Target, an anti-sigma factor antagonist (possibly one domain of it): MSQGPRRLLRLETVDGVTVVSFVDTKIVTEEQIQEVGEQLYSLVEDEGHKSLLLNFGNVQYLSSAALGKLINLKKKVAAVKGKLKLCCIHPDLLEVFRITRLDQVFEIYPEEQTALDKF

Starting binder, a 125-residue nanobody (VHH): QVQLVESGGGSVQAGGSLRLSCVASGDTSGIFAMGWFRQAPGKEREGVAALILISGSTYYADSVKGRFTVSLDNAKNTVYLQMNSLKPEDTALYYCAARVLLTAKVLSVEKYDYWGQGTQVTVSA

Co-folded model of the target and the binder:
């Protein structure tokens, strides 16, 4: 749901979990990545969310710089003893997480409800 | 906005070794993978070796596995290809390439966005 200045994230609360979806199918430009990162960090640092589920179902293309933002987000969530899970990652992107061993860093689920069940 | 410059090519007898270098400059902070590709006369460009920068994972074409090693000096934004036990079949123009977007297909020519001018490797029998 968009509000005020353009928001790059859609938020929904499900059983105490903040479910974050991405508005854009491509997260590739430096400007997009910086803005997405800032909005994600604000959820933790400014808005106090501690249980985050990132739903990548709409994301078809992702640049390497976005991985850095995700790693930093994990650190910020850990600093407040929160939980961060990912779901619905497109198969080619999911294979990248596997070959880079980021599947050992992040908890990744094929579907949103499966992830929600594990909070 | 990424520039790639290869060096280290030359002529060598079969069984010899060469080390290629590729220096990346410009906006290098977003690079996901760097790879080495080669093109022999009359043939299509093919993947030789690649490295994923965030993990350090390396990948090799079957034809060079065990003989070639790709490595990264992150401080110098330089990727190396150590080529040992060279064969006449390795004669080609060798290119360095870089990719920003995520992909698991790191040896695929069509996945790479930035390319160097190439450095010639000639292996005589």

The site on the target comprised the helical residues Glu30, Ser64, Leu67, Asp92, Leu93, Glu95, Val96, Ile99 and Thr100, along with the loop residues Lys26, Val28, Tyr61, Leu62 and Ser63. The nanobody approached it with all three CDRs. Numbering is sequential along each chain and follows no antibody scheme. All structures and outcomes here came from computational prediction, so real binding may differ.

Each step made one change to the nanobody and was compared with the baseline, meaning the best design up to that point.

The first step was p.Leu102Ala in CDR3. Leu102 shared a backbone hydrogen bond with target Leu62, and lay against that residue as well as Ser63, Ser64, Leu67, Leu93 and Val96. The variant came out far behind in the prediction and could not be placed reliably on the target. Alanine can make the same backbone bond, so the likely problem was the hydrophobic pocket it left unfilled.

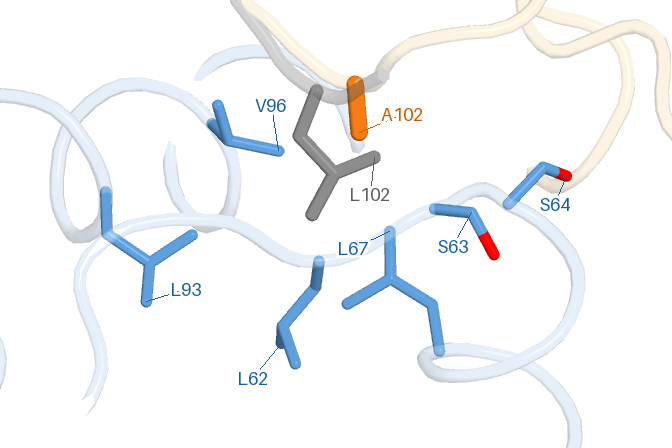
Close-up of p.Leu102Ala with target Leu62, Leu67, Leu93 and Val96, showing the old side chain in gray, the new one in orange and target residues in blue. Here and below, any dashes link polar atoms that lie close in one sampled model; some don't hold up in repeat predictions, and the text doesn't count them.

Next door, p.Leu101Ile replaced a leucine that touched target Val28 and Ser63. This was a predicted gain, and it became the baseline. Ile101 kept Val28 and traded Ser63 for Tyr61, to which binder Lys111 now made a hydrogen bond. Elsewhere, binder Phe32 lost target Ser64 and binder Ser55 lost target Thr100. The β-branched side chain may have fitted the Val28/Tyr61 surface better while favoring an extended backbone.

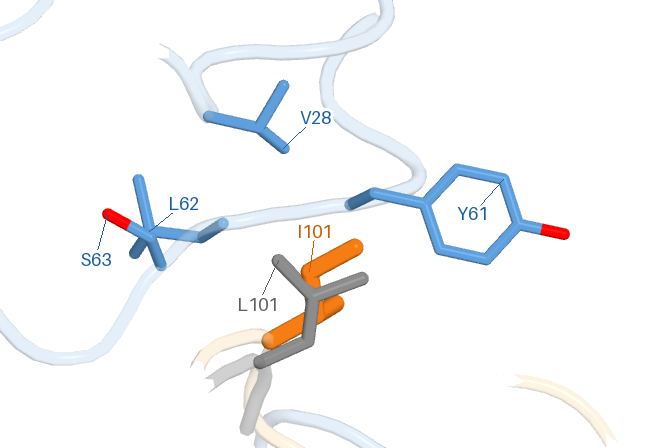
The p.Leu101Ile change beside target Val28, Tyr61, Leu62 and Ser63.

In CDR1, p.Phe32Trp enlarged a ring that rested on target Val96. The predicted loss was large, with no dependable binding arrangement. The indole was probably too bulky for the space.

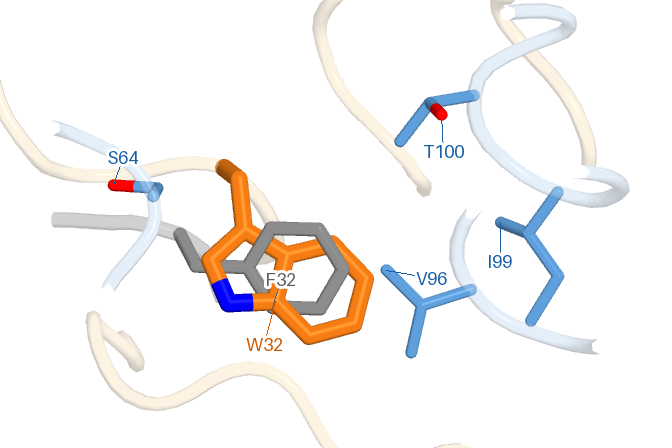
The p.Phe32Trp change with target Ser64, Val96, Ile99 and Thr100.

Then came p.Ala104Pro in CDR3, where the alanine touched target Glu95 and hydrogen-bonded to Asp92 through its backbone. It was predicted to be neutral and was not kept. Proline, which has no backbone NH, gave up that bond but lay against both Asp92 and Glu95. Binder Thr103 also lost its hydrogen bond to Asp92 and picked up target Tyr61. The added packing may have offset the missing bonds.

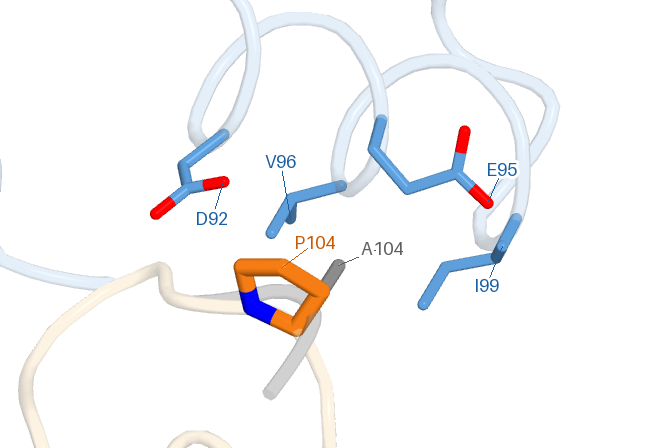
The p.Ala104Pro change near target Asp92, Glu95, Val96 and Ile99.

With p.Leu102Lys, a charged side chain replaced the leucine nestled among target Leu62, Leu67, Leu93 and Val96. The modelled interface deteriorated sharply, leaving no trustworthy pose. Burying a charge among nonpolar residues is costly, which was the likely cause.

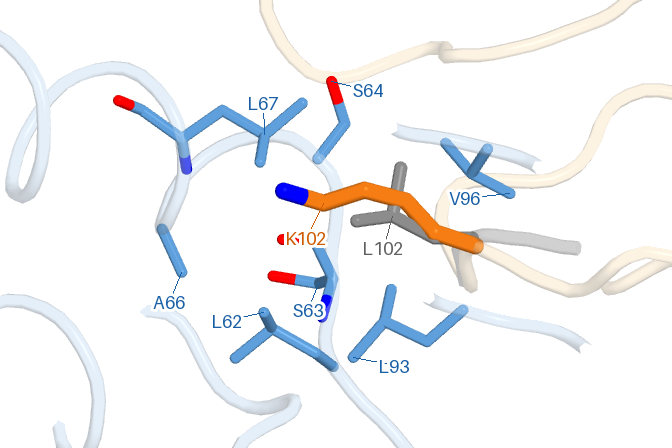
The p.Leu102Lys variant laid onto the baseline's pose, among target Leu62, Leu67, Leu93 and Val96.

The following step repeated p.Leu102Ala, this time with Ile101 alongside and the leucine's pocket contacts unchanged. It again came out far behind, with its predicted placement uncertain. Evidently the new neighbor could not make up for a mostly empty pocket.

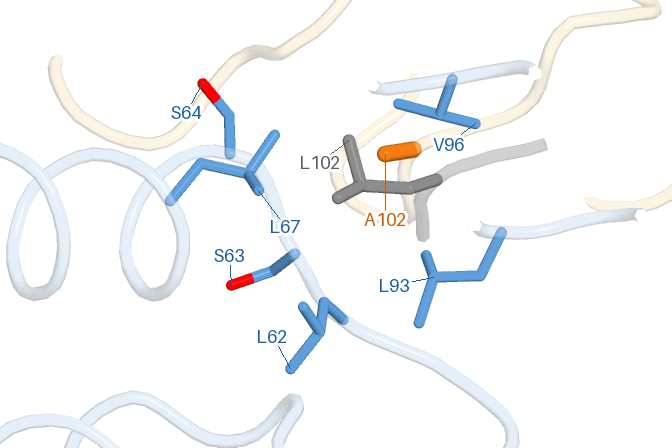
The p.Leu102Ala change in the Ile101 background, with target Leu62, Leu67, Leu93 and Val96.

Further along CDR3, p.Lys105Phe replaced a lysine that only grazed target Asp92. The change was predicted to be strongly deleterious, and no convincing complex emerged. So slight a contact did not explain this, though the lysine may have mattered through its charge or the shape of the loop.

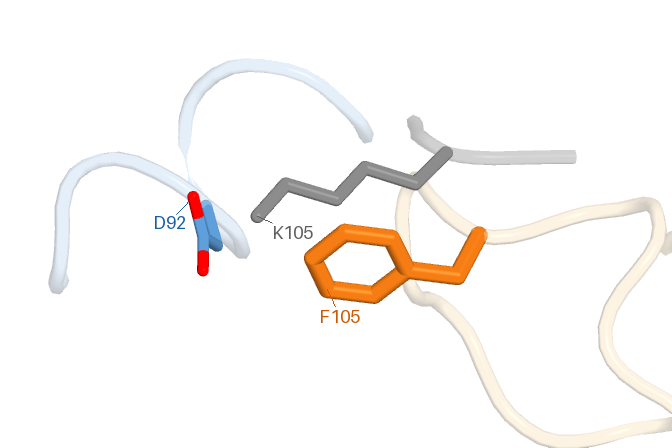
The p.Lys105Phe change and target Asp92.

Back at the leucine enclosed by target Leu62, Leu67, Leu93 and Val96, p.Leu102Tyr introduced an aromatic ring. A large predicted loss followed, without a reliable pose. Tyrosine was probably too long and rigid, with a hydroxyl that would need a partner. Taken with alanine and lysine, this suggested a pocket selective for both size and nonpolar character.

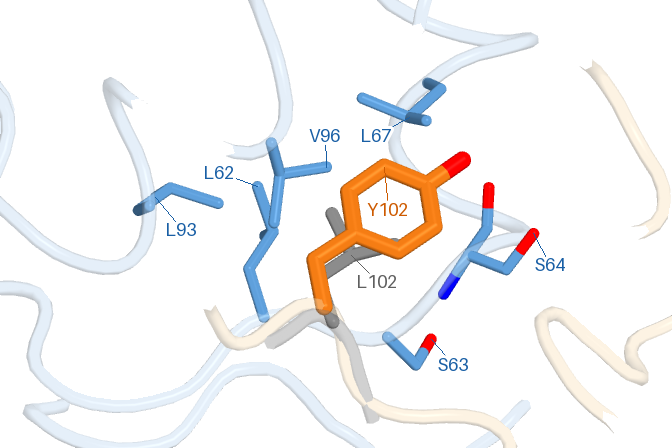
The p.Leu102Tyr variant laid onto the baseline's pose, with target Leu62, Leu67, Leu93 and Val96.

In CDR1, p.Gly30Pro altered a glycine in only marginal contact with target Ser64. The variant fell far behind in the prediction, and its position on the target was unresolved. The contacts offered little explanation, but proline may have ruled out a backbone conformation that glycine allowed.

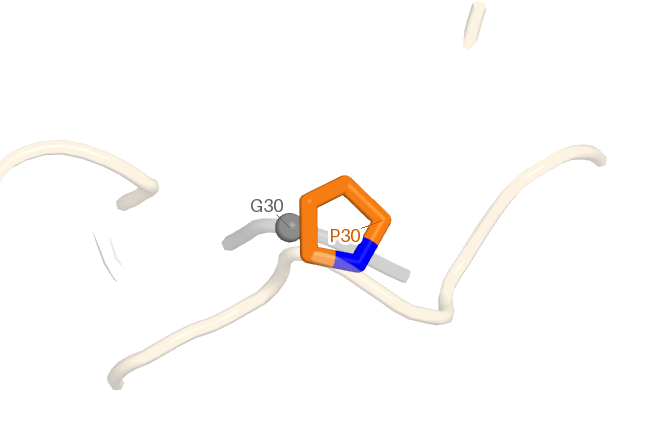
The p.Gly30Pro change, with no target residue close enough to be drawn.

The change p.Lys105Asp reversed the charge of the residue that brushed target Asp92. It was predicted to be highly deleterious, and the binder found no well-defined placement. Repulsion from target Asp92 and Glu95 was plausible. However, uncharged phenylalanine had also fared badly, so removing the lysine may have been the common cause.

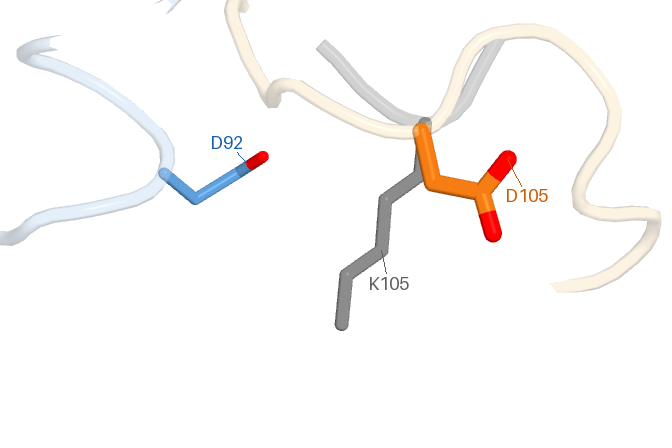
The p.Lys105Asp variant laid onto the baseline's pose, near target Asp92.

In CDR2, p.Ser55Ala removed the hydroxyl from a serine that scarcely reached target Ile99. The modelled interface improved, and this change joined Ile101 in the baseline. Ala55 now sat against Ile99, and a methyl group probably suited that nonpolar neighbor better. In CDR1, Gly30 gained a backbone hydrogen bond to target Ser64, and Phe32 touched Ser64 again. Binder Lys111 lost its hydrogen bond to target Tyr61 and moved near the like-charged target Lys26, so not every shift looked favorable.

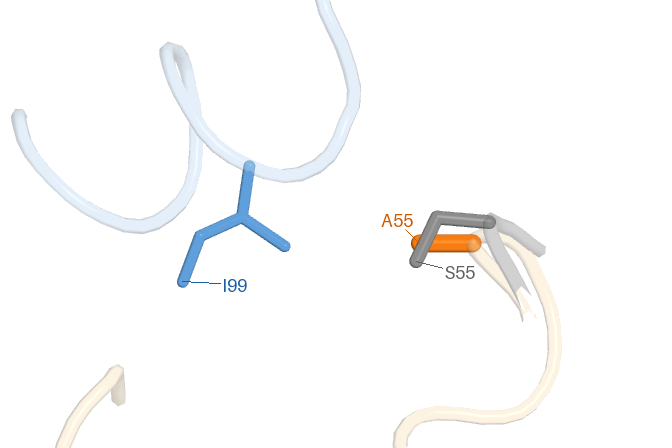
The p.Ser55Ala change next to target Ile99.

On this baseline, p.Phe32Trp was tried again, with the phenylalanine now touching both target Ser64 and Val96. The prediction once more put it far behind and gave no dependable pose. The same result in both backgrounds supported the idea of a size limit.

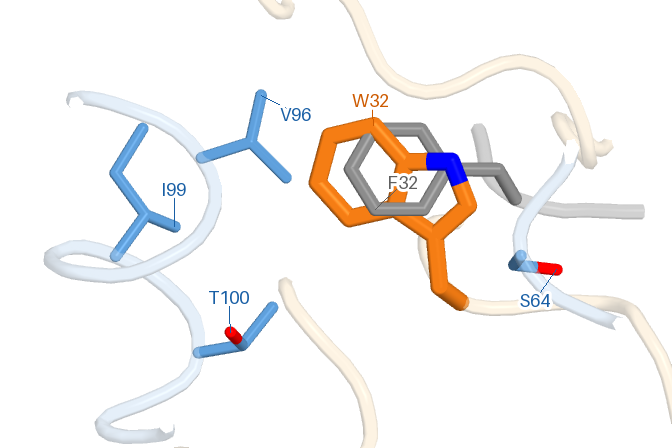
The p.Phe32Trp change in the Ala55 background, with target Ser64, Val96, Ile99 and Thr100.

The next step, p.Leu53Lys in CDR2, concerned a residue with no consistent target contact. It made no appreciable difference to the prediction, and the baseline stood. The lysine did not engage the target either, which probably explained why a charge was tolerated here.

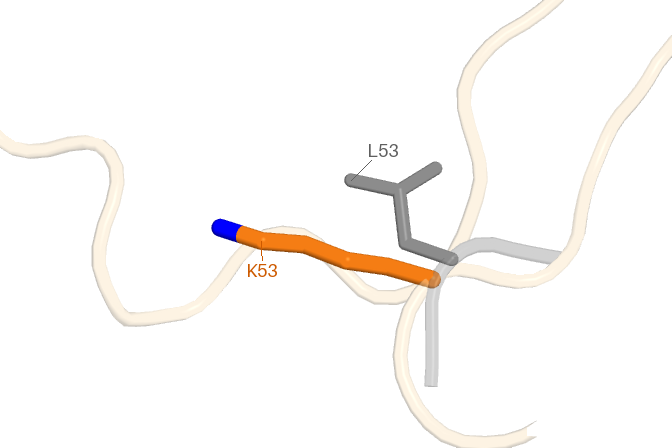
The p.Leu53Lys change, with no target residue near enough to appear.

Then p.Phe32Val put a smaller side chain in place of the ring lying against target Ser64 and Val96. The result was a heavy predicted loss, with no reliable docking arrangement. Valine was presumably too short to fill the space. Since tryptophan had also lost, the fit seemed to depend on something close to phenylalanine's size and shape.

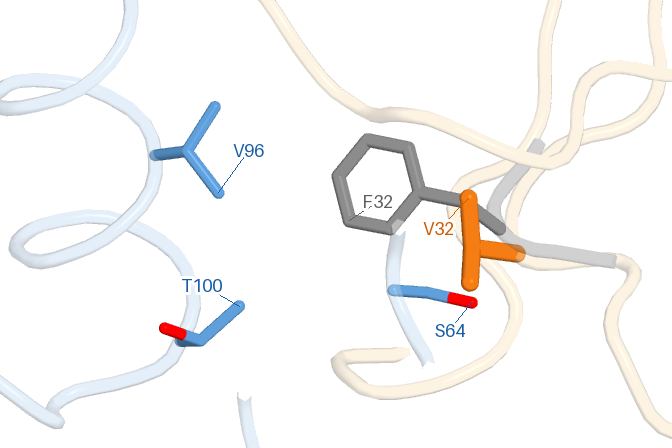
The p.Phe32Val variant laid onto the baseline's pose, with target Ser64, Val96 and Thr100.

In CDR3, p.Ile101Gly removed the side chain that touched target Val28 and Tyr61. It came out far behind in the prediction. Gly101 made a backbone hydrogen bond to Tyr61, which also gained packing from binder Arg99 and a hydrogen bond from binder Asp113. Binder Lys111 left target Tyr61 and Lys26 for a salt bridge with Asp92, while binder Leu102 lost target Leu93. The new polar contacts apparently could not compensate for lost hydrophobic packing and a more flexible loop.

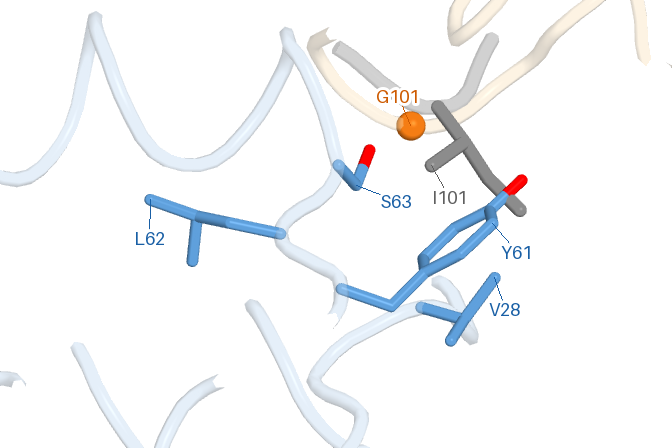
The p.Ile101Gly change with target Val28, Tyr61, Leu62 and Ser63.

In CDR2, p.Ile54Met replaced an isoleucine resting on target Thr100. This was predicted to be beneficial and was carried forward with Ile101 and Ala55. Met54 kept Thr100 and also reached target Leu67. Its longer, unbranched side chain probably extended the hydrophobic contact toward the pocket holding binder Leu102.

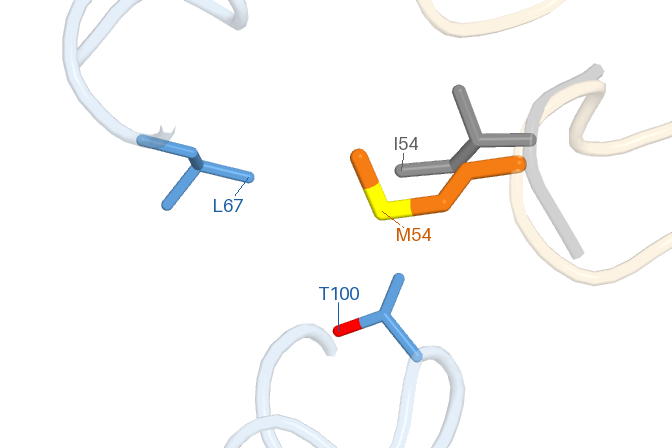
The p.Ile54Met change with target Leu67 and Thr100.

In CDR3, p.Thr103His replaced a threonine that hydrogen-bonded to target Asp92. The modelled interface deteriorated badly. His103 touched Asp92 without that bond, and binder Ala104 lost its backbone bond to Asp92 too. Binder Ala55 left target Ile99 and Lys111 left Tyr61, although binder Phe32 gained target Thr100 and Ile101 gained Ser63. Both Asp92 bonds had also disappeared in the neutral p.Ala104Pro step, so their loss alone was an unlikely explanation. The larger ring may have shifted the binder's seating more broadly.

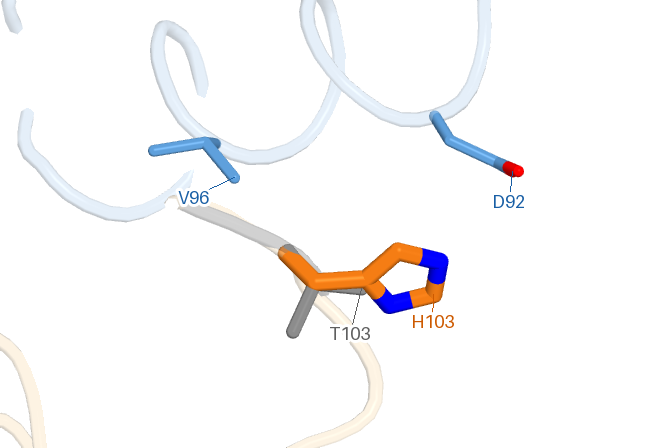
The p.Thr103His change beside target Asp92 and Val96.

The best design overall combined p.Ile54Met, p.Ser55Ala and p.Leu101Ile. It came out far ahead of the starting nanobody in the prediction, with a confidently modelled interface.

Final sequence: QVQLVESGGGSVQAGGSLRLSCVASGDTSGIFAMGWFRQAPGKEREGVAALILMAGSTYYADSVKGRFTVSLDNAKNTVYLQMNSLKPEDTALYYCAARVILTAKVLSVEKYDYWGQGTQVTVSA

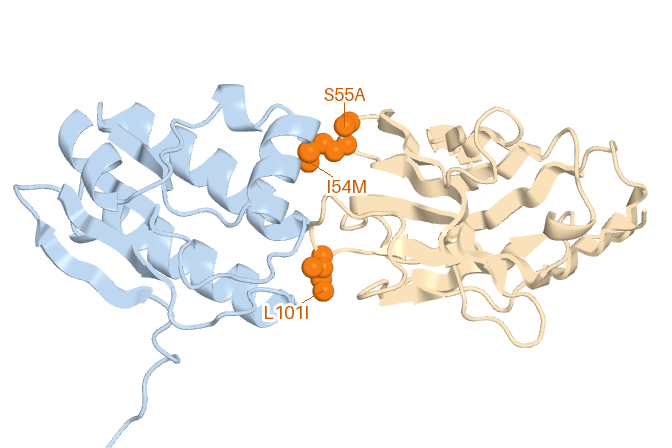
The whole final complex, with the target in pale blue, the binder in pale orange and the side chains that differ from the start as orange spheres.

For this target, the predictions favored closely fitted nonpolar side chains around a CDR3 held by backbone hydrogen bonds, from binder Val100 to target Ser64 and from binder Leu102 to target Leu62. At the center, they favored leucine at binder position 102 for the pocket of target Leu62, Leu67, Leu93 and Val96, and phenylalanine at 32 against Ser64 and Val96. Around that core, they preferred isoleucine at 101 for target Val28 and Tyr61, methionine at 54 for Leu67 and Thr100, and alanine at 55 beside binder Ile52 on target Ile99. Near target Asp92, they favored keeping the small, polar Thr103 and the positive Lys105, while position 104 accepted alanine or proline.

The predictions argued against shrinking or enlarging binder positions 32 and 102, burying a charge at 102, stripping the side chain from 101, or placing histidine at 103. They also warned against treating Gly30 and Lys105 as free to vary just because they made so little contact with the target.